Mutating an Antibody Fv Against a Bacterial Response Regulator

The target is a response regulator from bacteria, a member of a signalling family typically switched by phosphorylation of an aspartate. The binder is an antibody Fv, one heavy and one light variable domain. All structures here are models, and every effect on binding is a computed estimate that no experiment has tested.

Target sequence: MFKGRRYLVAEDNQINRIILTEMLTERGATLEQAQNGKEAVELFAESEPQRFDAVLMDAMMPVMDGYEATRAIRKLPRPDAQTTPIVALTANAYADDVKKALDSGMNAHVGKPFKIADLAKALDELQRDDDR

Starting design, heavy and light chains: VH: DVQLQESGPSLVKPSQTLSLTCSVTGDSIDDGFWSWIRKFPGNRLEYMGYVSFRGNTYYNPSLKSRISITRDTSKNQYYLDLNSVTTEDTATYYCANENFEYWGQGTLVTVSA VL: DIVLTQSPATLSVTPGNSVSLSCRASQSIRNGLHWYQQKSHESPRLLIKYASTLMSGIPSRFSGSGSGTDFTLSINSVETEDFGMYFCQQDNRLPLTFGGGTKLEIK

A model of the two together, with the target as the first chain:
């Protein structure tokens, strides 16, 4: 359940941002938006600790891609930088793409186009460990 | 399997409203985004707009607010209304799902006096 | 609006030969480019999503490449069933836009 959760969403594609916003806010989530990886890192770095329940990170973005952005977040000097769930948003679900996401420090992946059931399952399983 | 099918008149007079129905089976329009696209003579495709599972709409500005897309979730149908048509609106009209993986068969609508 | 320019407008090919179709965007759309085939009296068929991801059930002789503004659809060893219209489409920015198409025809 997304109710009361706060997500950082990094997605350059306008349609995909609209889709994610409608899906998650319909279910009670609050979103903060980034249009590239650099913006995502900046928003995370400037946030107070524990602000985000998860980061939804498009793998393919301009300026700084999602893998670079994930590695940058994981290196920030704050404890939640290592523990905040980061979910890859990918066009492909091939094993090499999944391995690349995991190697960068992402915790799960969801394929495009998004289905709410897949997104809910990925986020619920990650957030269950941090039950709030 | 998801299937979409357009229905409506094949001939509409200028200045009237073109009204089409898209019937969806194998999926619910309470999930995802549902679109209308048209193809003009000469093979030019134009995206017209969508209605979302929340009932939100987007309309291509090129249609100058003549367009309305609505839905009836109890019938699993969504609709296109295009007002004040001219002969330039003669096209094959398609409905399609969110990622454009599934399209209807298309219906040719001719606007003629 | 993002303009997609497809070239050539018509491509004549003998079955068995390979071809490449070009789509250029007026500004960067990253990988938000999709390819469709449309045969006479049929609806469009999605071949490739996000520049390079082949849809299930599409023959492996089809492939896509490119990012940013320049995109290519390649057909290795064209078969007679491949003749028809090919369109590119972007979804990176609203309104969604289509290219003008390339007609693939028998030489």
């Amino acid at each position: 359940m997304f109710k009361g959760r706060r997500y950082l969403v990094a997605e350059d594609n306008q349609i995909n941002r609209i889709i994610l916003t409608e899906m998650l806010t319909e279910r009670g989530a609050t979103l903060e938006q980034a249009q590239n990886g650099k913006e995502a890192v900046e928003l995370f770095a400037e946030s107070e600790p524990q602000r985000f329940d998860a980061v939804l990170m498009d793998a393919m973005m301009p300026v700084m891609d999602g893998y670079e952005a994930t590695r940058a977040i994981r290196k920030l000097p704050r404890p939640d930088a290592q523990t905040t769930p980061i979910v890859a948003l990918t066009a492909n679900a091939y094993a090499d793409d999944v391995k690349k996401a995991l190697d960068s420090g992402m915790n799960a992946h969801v394929g495009k186009p998004f289905k709410i059931a897949d997104l809910a399952k990925a986020l619920d399983e990650l957030q269950r460990d941090d039950d709030r | 399997d998801v299937q979409l099918q357009e229905s409506g008149p094949s001939l509409v007079k200028p200045s009237q409203t073109l009204s089409l129905t898209c019937s969806v089976t194998g999926d619910s329009i309470d999930d995802g985004f549902w679109s209308w696209i048209r193809k003009f003579p000469g093979n030019r495709l134009e995206y017209m707009g969508y209605v979302s599972f929340r009932g939100n709409t987007y309309y291509n500005p090129s249609l100058k607010s003549r367009i309305s897309i609505t839905r009836d979730t109890s019938k699993n149908q969504y609709y296109l209304d295009l007002n004040s048509v001219t002969t330039e609106d003669t096209a094959t009209y398609y409905c399609a799902n969110e990622n454009f993986e599934y399209w209807g068969q298309g219906t040719l609508v001719t606007v003629s006096a | 609006d993002i303009v997609l320019t497809q070239s050539p407008a018509t491509l004549s090919v003998t079955p068995g030969n390979s071809v490449s179709l070009s789509c250029r965007a007026s500004q960067s759309i990253r990988n938000g480019l999709h390819w469709y085939q449309q045969k006479s009296h049929e609806s469009p068929r999605l071949l490739i999503k996000y520049a390079s991801t082949l849809m299930s059930g599409i023959p492996s002789r089809f492939s896509g490449s490119g990012s940013g503004t320049d995109f290519t659809l390649s057909i290795n060893s064209v078969e007679t069933e491949d003749f028809g219209m090919y369109f590119c489409q972007q979804d990176n920015r609203l309104p969604l836009t289509f290219g003008g198409g390339t007609k693939l025809e028998i030489k």

Residues are numbered sequentially along each chain shown, not by an antibody numbering scheme.

The modelled site centres on a target helix that presents Ile15, Ile18, Ile19 and Met23 as a greasy surface, with Glu22 and Glu26 adding negative charge. Beside it lie Asp12, Asn13 and Asp58, and the loops holding Ala91, Asn92, Lys112, Pro113 and Phe114. In the starting design, the heavy chain covers much of the helix: Phe33 rests on Ile18 and Ile19, while Ser52, Phe53, Arg54 and Asn56 gather around Glu22. The light chain reaches the acidic corner with Arg30 and Arg93, and the loops with Lys49, Tyr50 and Thr53. Each variant below was built on the best design so far and compared with it.

The first variant carried heavy Tyr50Phe and light Leu94Ala. Computed binding went down by a large margin, and the starting design was kept. Heavy Tyr50 had only grazed the target's Ile15 and Ile18. Light Leu94 had done more, holding Gln14 through a backbone hydrogen bond and resting its side chain there too. The model of the variant settled on no dependable binding arrangement, so its contacts cannot explain the loss. Alanine's smaller side chain may have contributed, but the two mutations were not separated.

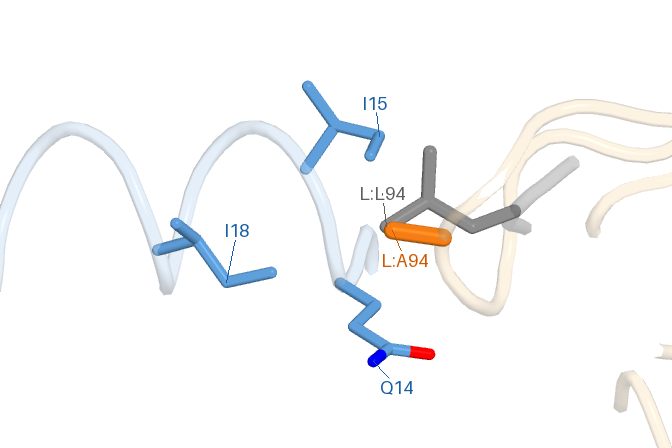
Light Leu94Ala near target residues Gln14, Ile15 and Ile18, with the old side chain in gray, the new one in orange and the target's residues in blue. Throughout, dashed lines are the polar contacts of just the one model drawn; the text follows the consensus of the predictions, so the two can differ.

Next came heavy Asn99Tyr with light Thr53Val. The pair was predicted to improve binding, and both mutations were carried forward. Heavy Asn99 had touched only Pro113 of the target; Tyr99 also lay against Ile19 and hydrogen-bonded to Asn16. Light Val53 kept the contact with Asn92 and added one with Ala91. The extra contact surface at both positions may account for the gain, though how much each contributed is unknown.

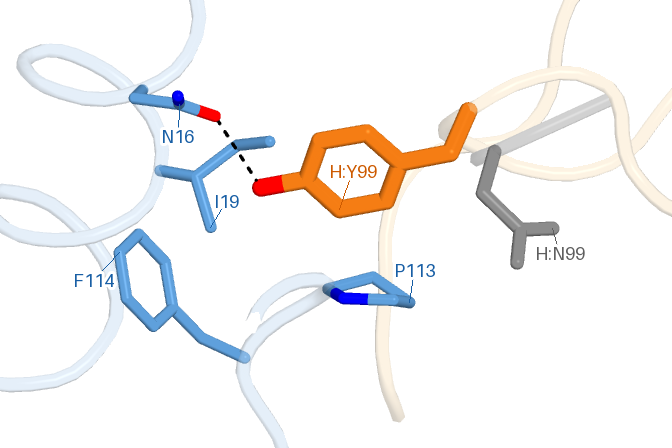
Heavy Asn99Tyr beside target residues Asn16, Ile19, Pro113 and Phe114.

Heavy Arg54Glu was then tried alone. It was predicted to impair binding severely, and was dropped. Arg54 had lain along the target's Glu22 and Glu26, forming a salt bridge with Glu26 and a hydrogen bond to Thr25. With glutamate there, the modelled complex lost any reliable arrangement, so no new contacts can be read. The likely reason is charge: the mutation set a negative side chain beside two negative target residues.

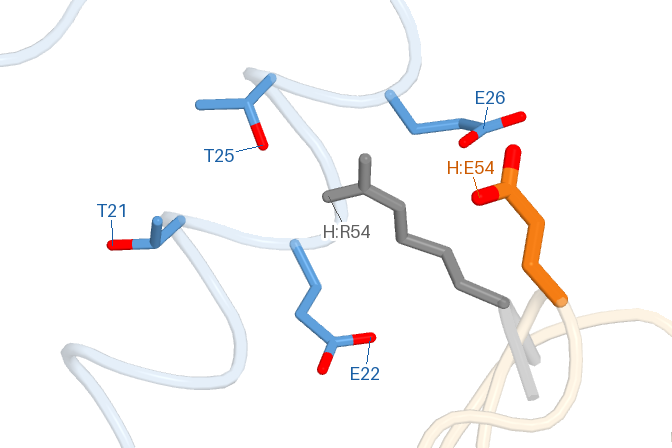
Heavy Arg54Glu, laid onto the earlier design's pose, near target residues Thr21, Glu22, Thr25 and Glu26.

A second charge reversal, light Arg93Glu, followed on the other chain. Computed binding went down, and the best design so far was unchanged. The arginine side chain had made a salt bridge with the target's Asp12 and a hydrogen bond to that residue's backbone. Glu93 only brushed Gln14. Light Leu94 and Leu96 gained contact with Ile15, but this did not make up the loss. Like charges near Asp12 probably disfavored the glutamate.

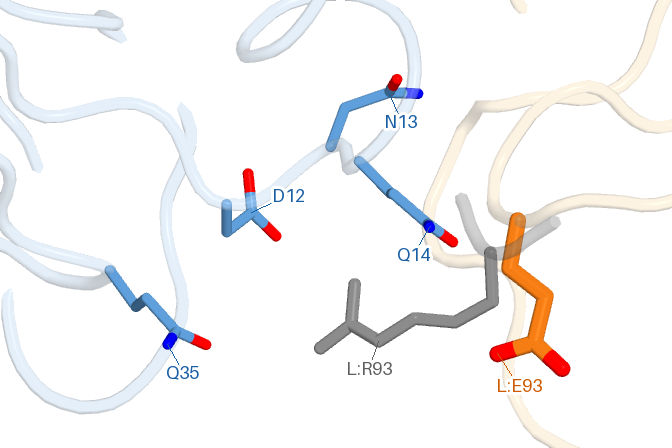
Light Arg93Glu near target residues Asp12, Asn13, Gln14 and Gln35.

Heavy Tyr99Phe and light Lys49Asp were tested together. The result was a large drop in computed binding, and neither was kept. Phe99 still rested on the target's Ile19 and Pro113 but, lacking a hydroxyl, lost the hydrogen bond to Asn16. At light position 49, the lysine's hydrogen bond to the backbone of Lys112 disappeared, and the shorter, oppositely charged aspartate found no lasting contact. Either loss could matter, and this variant cannot divide the blame.

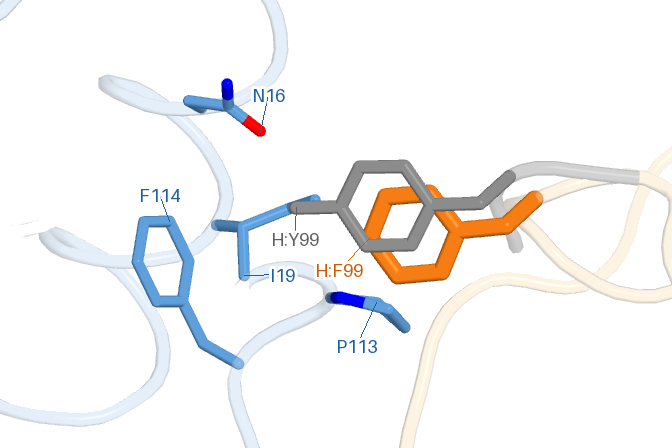
Heavy Tyr99Phe beside target residues Asn16, Ile19, Pro113 and Phe114.

Heavy Phe53Leu left computed binding about where it was, so phenylalanine stayed. Phe53 had covered the target's Glu22, Met23 and Glu26; Leu53 kept the two glutamates but let go of Met23. Leucine is still bulky and greasy, which may be enough at this spot.

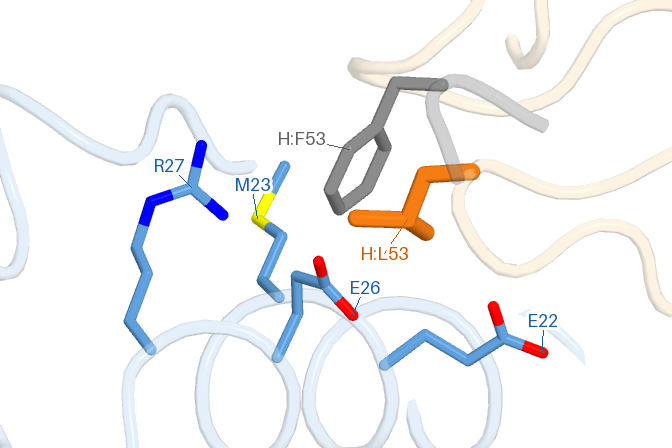
Heavy Phe53Leu over target residues Glu22, Met23, Glu26 and Arg27.

Heavy Glu98Ile was the next mutation, made alone. Computed binding went up, and Ile98 joined the best design so far. The glutamate had sat near Ile19, Met23 and Phe114 of the target with only marginal contact, a charged group among greasy neighbors. Isoleucine lay firmly against Ile15 and Ile19. Matching a greasy side chain to a greasy patch is the probable reason. Light Leu94 and Leu96 also gained contact with Ile15.

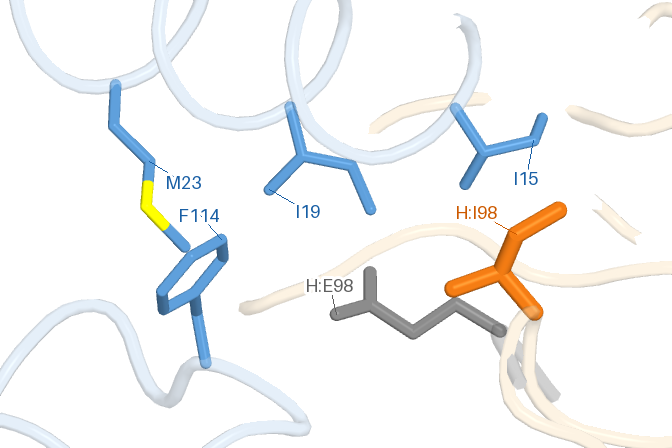
Heavy Glu98Ile among target residues Ile15, Ile19, Met23 and Phe114.

Heavy Arg54Ser was then paired with light Leu96Ile. This variant, too, was predicted to improve binding, and both mutations were carried forward. Ser54 gave up the arginine's salt bridge with the target's Glu26 and its hydrogen bond to Thr25, but hydrogen-bonded to Glu22 through both its backbone and its side chain. Light Ile96 kept the contact with Ile15 that Leu96 had made. Small, polar and uncharged, serine seems to suit Glu22 without glutamate's repulsion, yet the share owed to each mutation is unresolved.

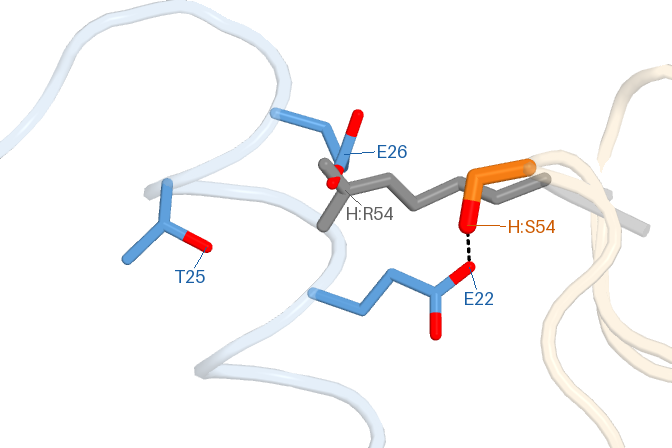
Heavy Arg54Ser near target residues Glu22, Thr25 and Glu26.

Heavy Tyr99Leu and light Gly32Val came next. Together they were predicted to impair binding, and neither was adopted. By now Tyr99 touched the target's Ile19, Pro113 and Phe114, and its side chain hydrogen-bonded to the backbone of Phe114. Leu99 kept only Pro113. Light Val32, like the glycine before it, merely skimmed Asn13. Contacts from heavy Ile98 to Ile19 and from light Arg30 to Asp12 were also lost. The contacts do not show which mutation was responsible.

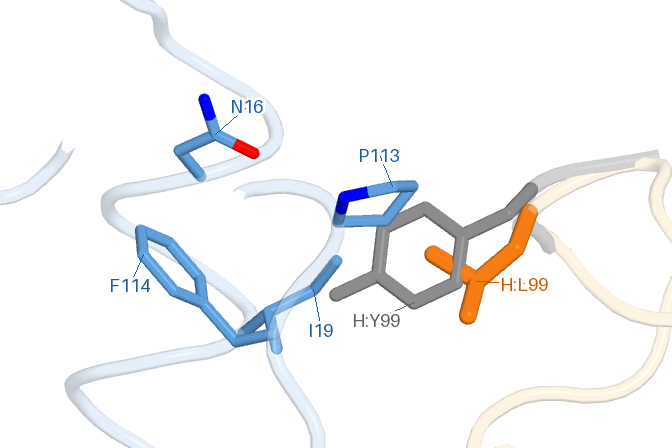
Heavy Tyr99Leu beside target residues Asn16, Ile19, Pro113 and Phe114.

Another variant combined heavy Phe53Tyr with light Tyr50Phe, adding a hydroxyl in one place and removing one in another. Computed binding went down, and both original residues stayed. Heavy Tyr53 gained hydrogen bonds to the target's Arg27 and to the backbone of Glu22, but lost contact with Met23, Glu26 and Ile116. Light Phe50 still lay against Ala91 and Lys112, without the tyrosine's hydrogen bond to Asn16. That missing bond is one plausible cause; the lost contacts around heavy position 53 are another.

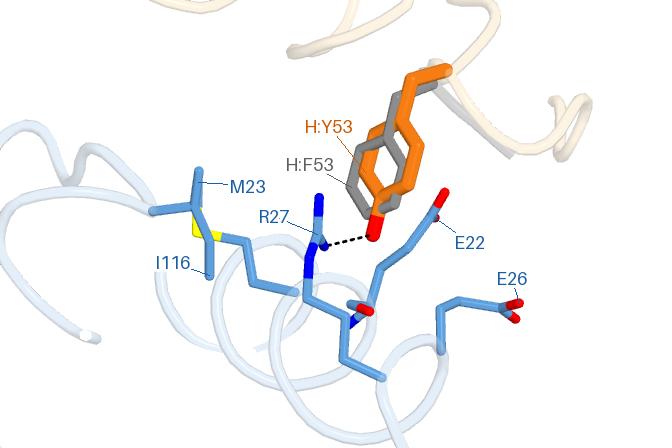
Heavy Phe53Tyr over target residues Glu22, Met23, Glu26, Arg27 and Ile116.

Heavy Tyr99Met and heavy Glu101Gln were made together, with no real change in computed binding and no change to the best design so far. Met99 held only the target's Pro113, losing Ile19, Phe114 and the hydrogen bond. Glu101 had made no steady contact, and Gln101 just reached Pro113. Why so much lost contact cost so little is not clear from the model.

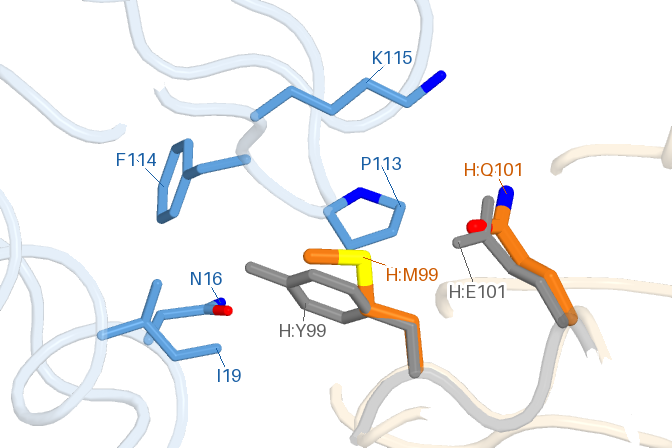
Heavy Tyr99Met and heavy Glu101Gln near target residues Asn16, Ile19, Pro113, Phe114 and Lys115.

Light Tyr50Leu and light Asn92Asp were predicted to impair binding as a pair, and were set aside. Leu50 stayed against the target's Ala91 but lost both Lys112 and the hydrogen bond to Asn16, which leucine's side chain cannot make. Asp92 kept the backbone-to-backbone hydrogen bond with Gln14. The visible damage is therefore greater at position 50, though a cost from the added negative charge cannot be excluded.

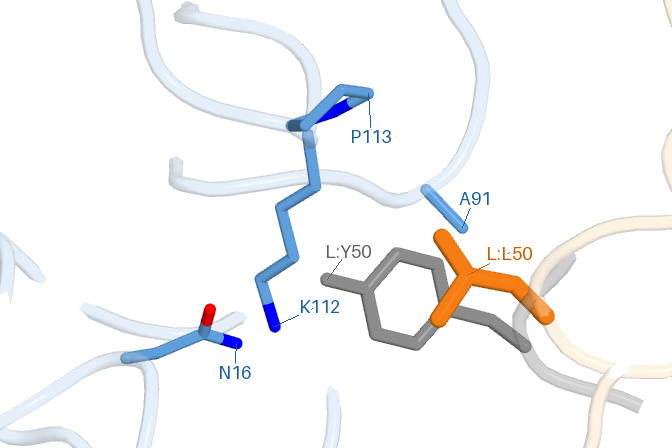
Light Tyr50Leu near target residues Asn16, Ala91, Lys112 and Pro113.

Heavy Tyr99Asn, made alone, restored the starting residue at that position within the improved design. Computed binding held steady, and tyrosine was retained. Asn99 touched only the target's Pro113, so contacts with Ile19 and Phe114 were gone. In this setting, the tyrosine's additional contacts appear to add little.

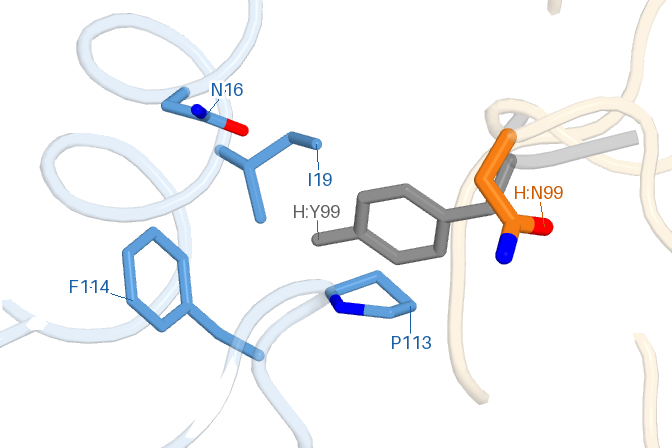
Heavy Tyr99Asn beside target residues Asn16, Ile19, Pro113 and Phe114.

Two large aromatic side chains were introduced at once by heavy Ile98Trp and light Val53Trp. Computed binding went down sharply, and neither was kept. Heavy Trp98 still met the target's Ile15 and Ile19, and light Trp53 touched Asn92 as well as Ala91. Elsewhere, however, heavy Asn56 lost its hydrogen bond to Glu22, and light Arg93 its salt bridge with Asp12. The added bulk may have disturbed these neighbors, but which tryptophan did more is unknown.

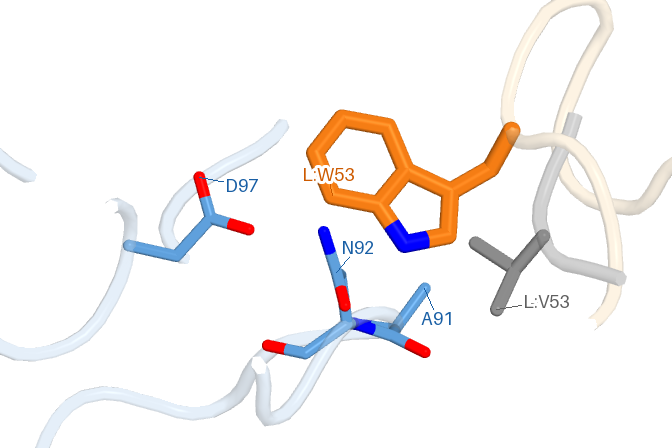
Light Val53Trp near target residues Ala91, Asn92 and Asp97.

Last, light Arg93Lys kept the positive charge on a different side chain. It made essentially no difference to computed binding, and arginine remained. Lys93 only grazed the target's Gln14 and lost the modelled salt bridge and hydrogen bond to Asp12. Retaining a positive charge near Asp12 may be enough, even without a direct contact.

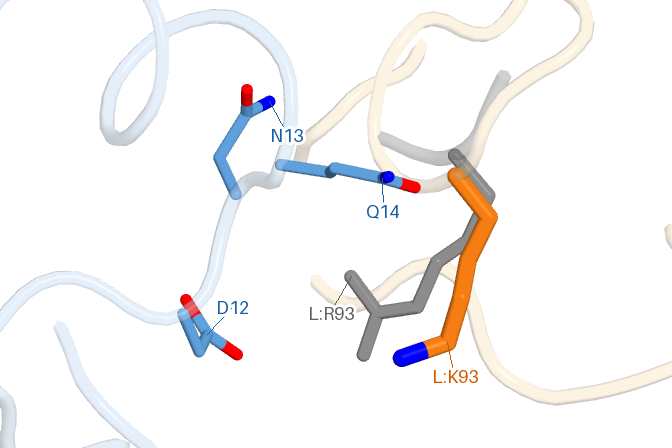
Light Arg93Lys near target residues Asp12, Asn13 and Gln14.

The overall best was therefore the design carrying heavy Arg54Ser, Glu98Ile and Asn99Tyr with light Thr53Val and Leu96Ile. Its computed binding is far above that of the starting design.

Final design, heavy and light chains: VH: DVQLQESGPSLVKPSQTLSLTCSVTGDSIDDGFWSWIRKFPGNRLEYMGYVSFSGNTYYNPSLKSRISITRDTSKNQYYLDLNSVTTEDTATYYCANIYFEYWGQGTLVTVSA VL: DIVLTQSPATLSVTPGNSVSLSCRASQSIRNGLHWYQQKSHESPRLLIKYASVLMSGIPSRFSGSGSGTDFTLSINSVETEDFGMYFCQQDNRLPITFGGGTKLEIK

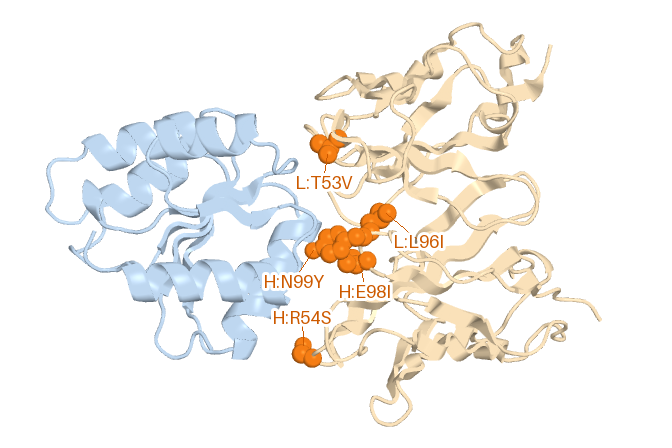
The whole final complex, with the target in pale blue, the binder in pale orange and the side chains that differ from the start as orange spheres.

For this target, the predictions favor a greasy, moderately sized side chain at heavy position 98, against Ile15 and Ile19. Isoleucine beat glutamate there on its own, while tryptophan appeared only in a pair that did badly. Heavy position 53 accepts phenylalanine or leucine over the helix; tyrosine remains doubtful because it was tested alongside another mutation. Near Glu22 and Glu26, heavy position 54 should not be negative, and serine works well in the final design. Light position 93 should likewise avoid negative charge beside Asp12, with arginine and lysine predicted to serve equally.

Light Tyr50 is worth keeping for its contacts with Asn16, Ala91 and Lys112, since both variants that replaced it were predicted to be worse, although each carried a second mutation. Light Leu94 and Lys49 deserve similar caution, for the same reason. Heavy position 99 is more forgiving: asparagine matched tyrosine in the improved design, and methionine did so in a pair. Heavy Phe33, Ser52 and Asn56 and light Arg30 and Asp91 also line the modelled interface, but they were never mutated, so their importance is inferred from contacts alone.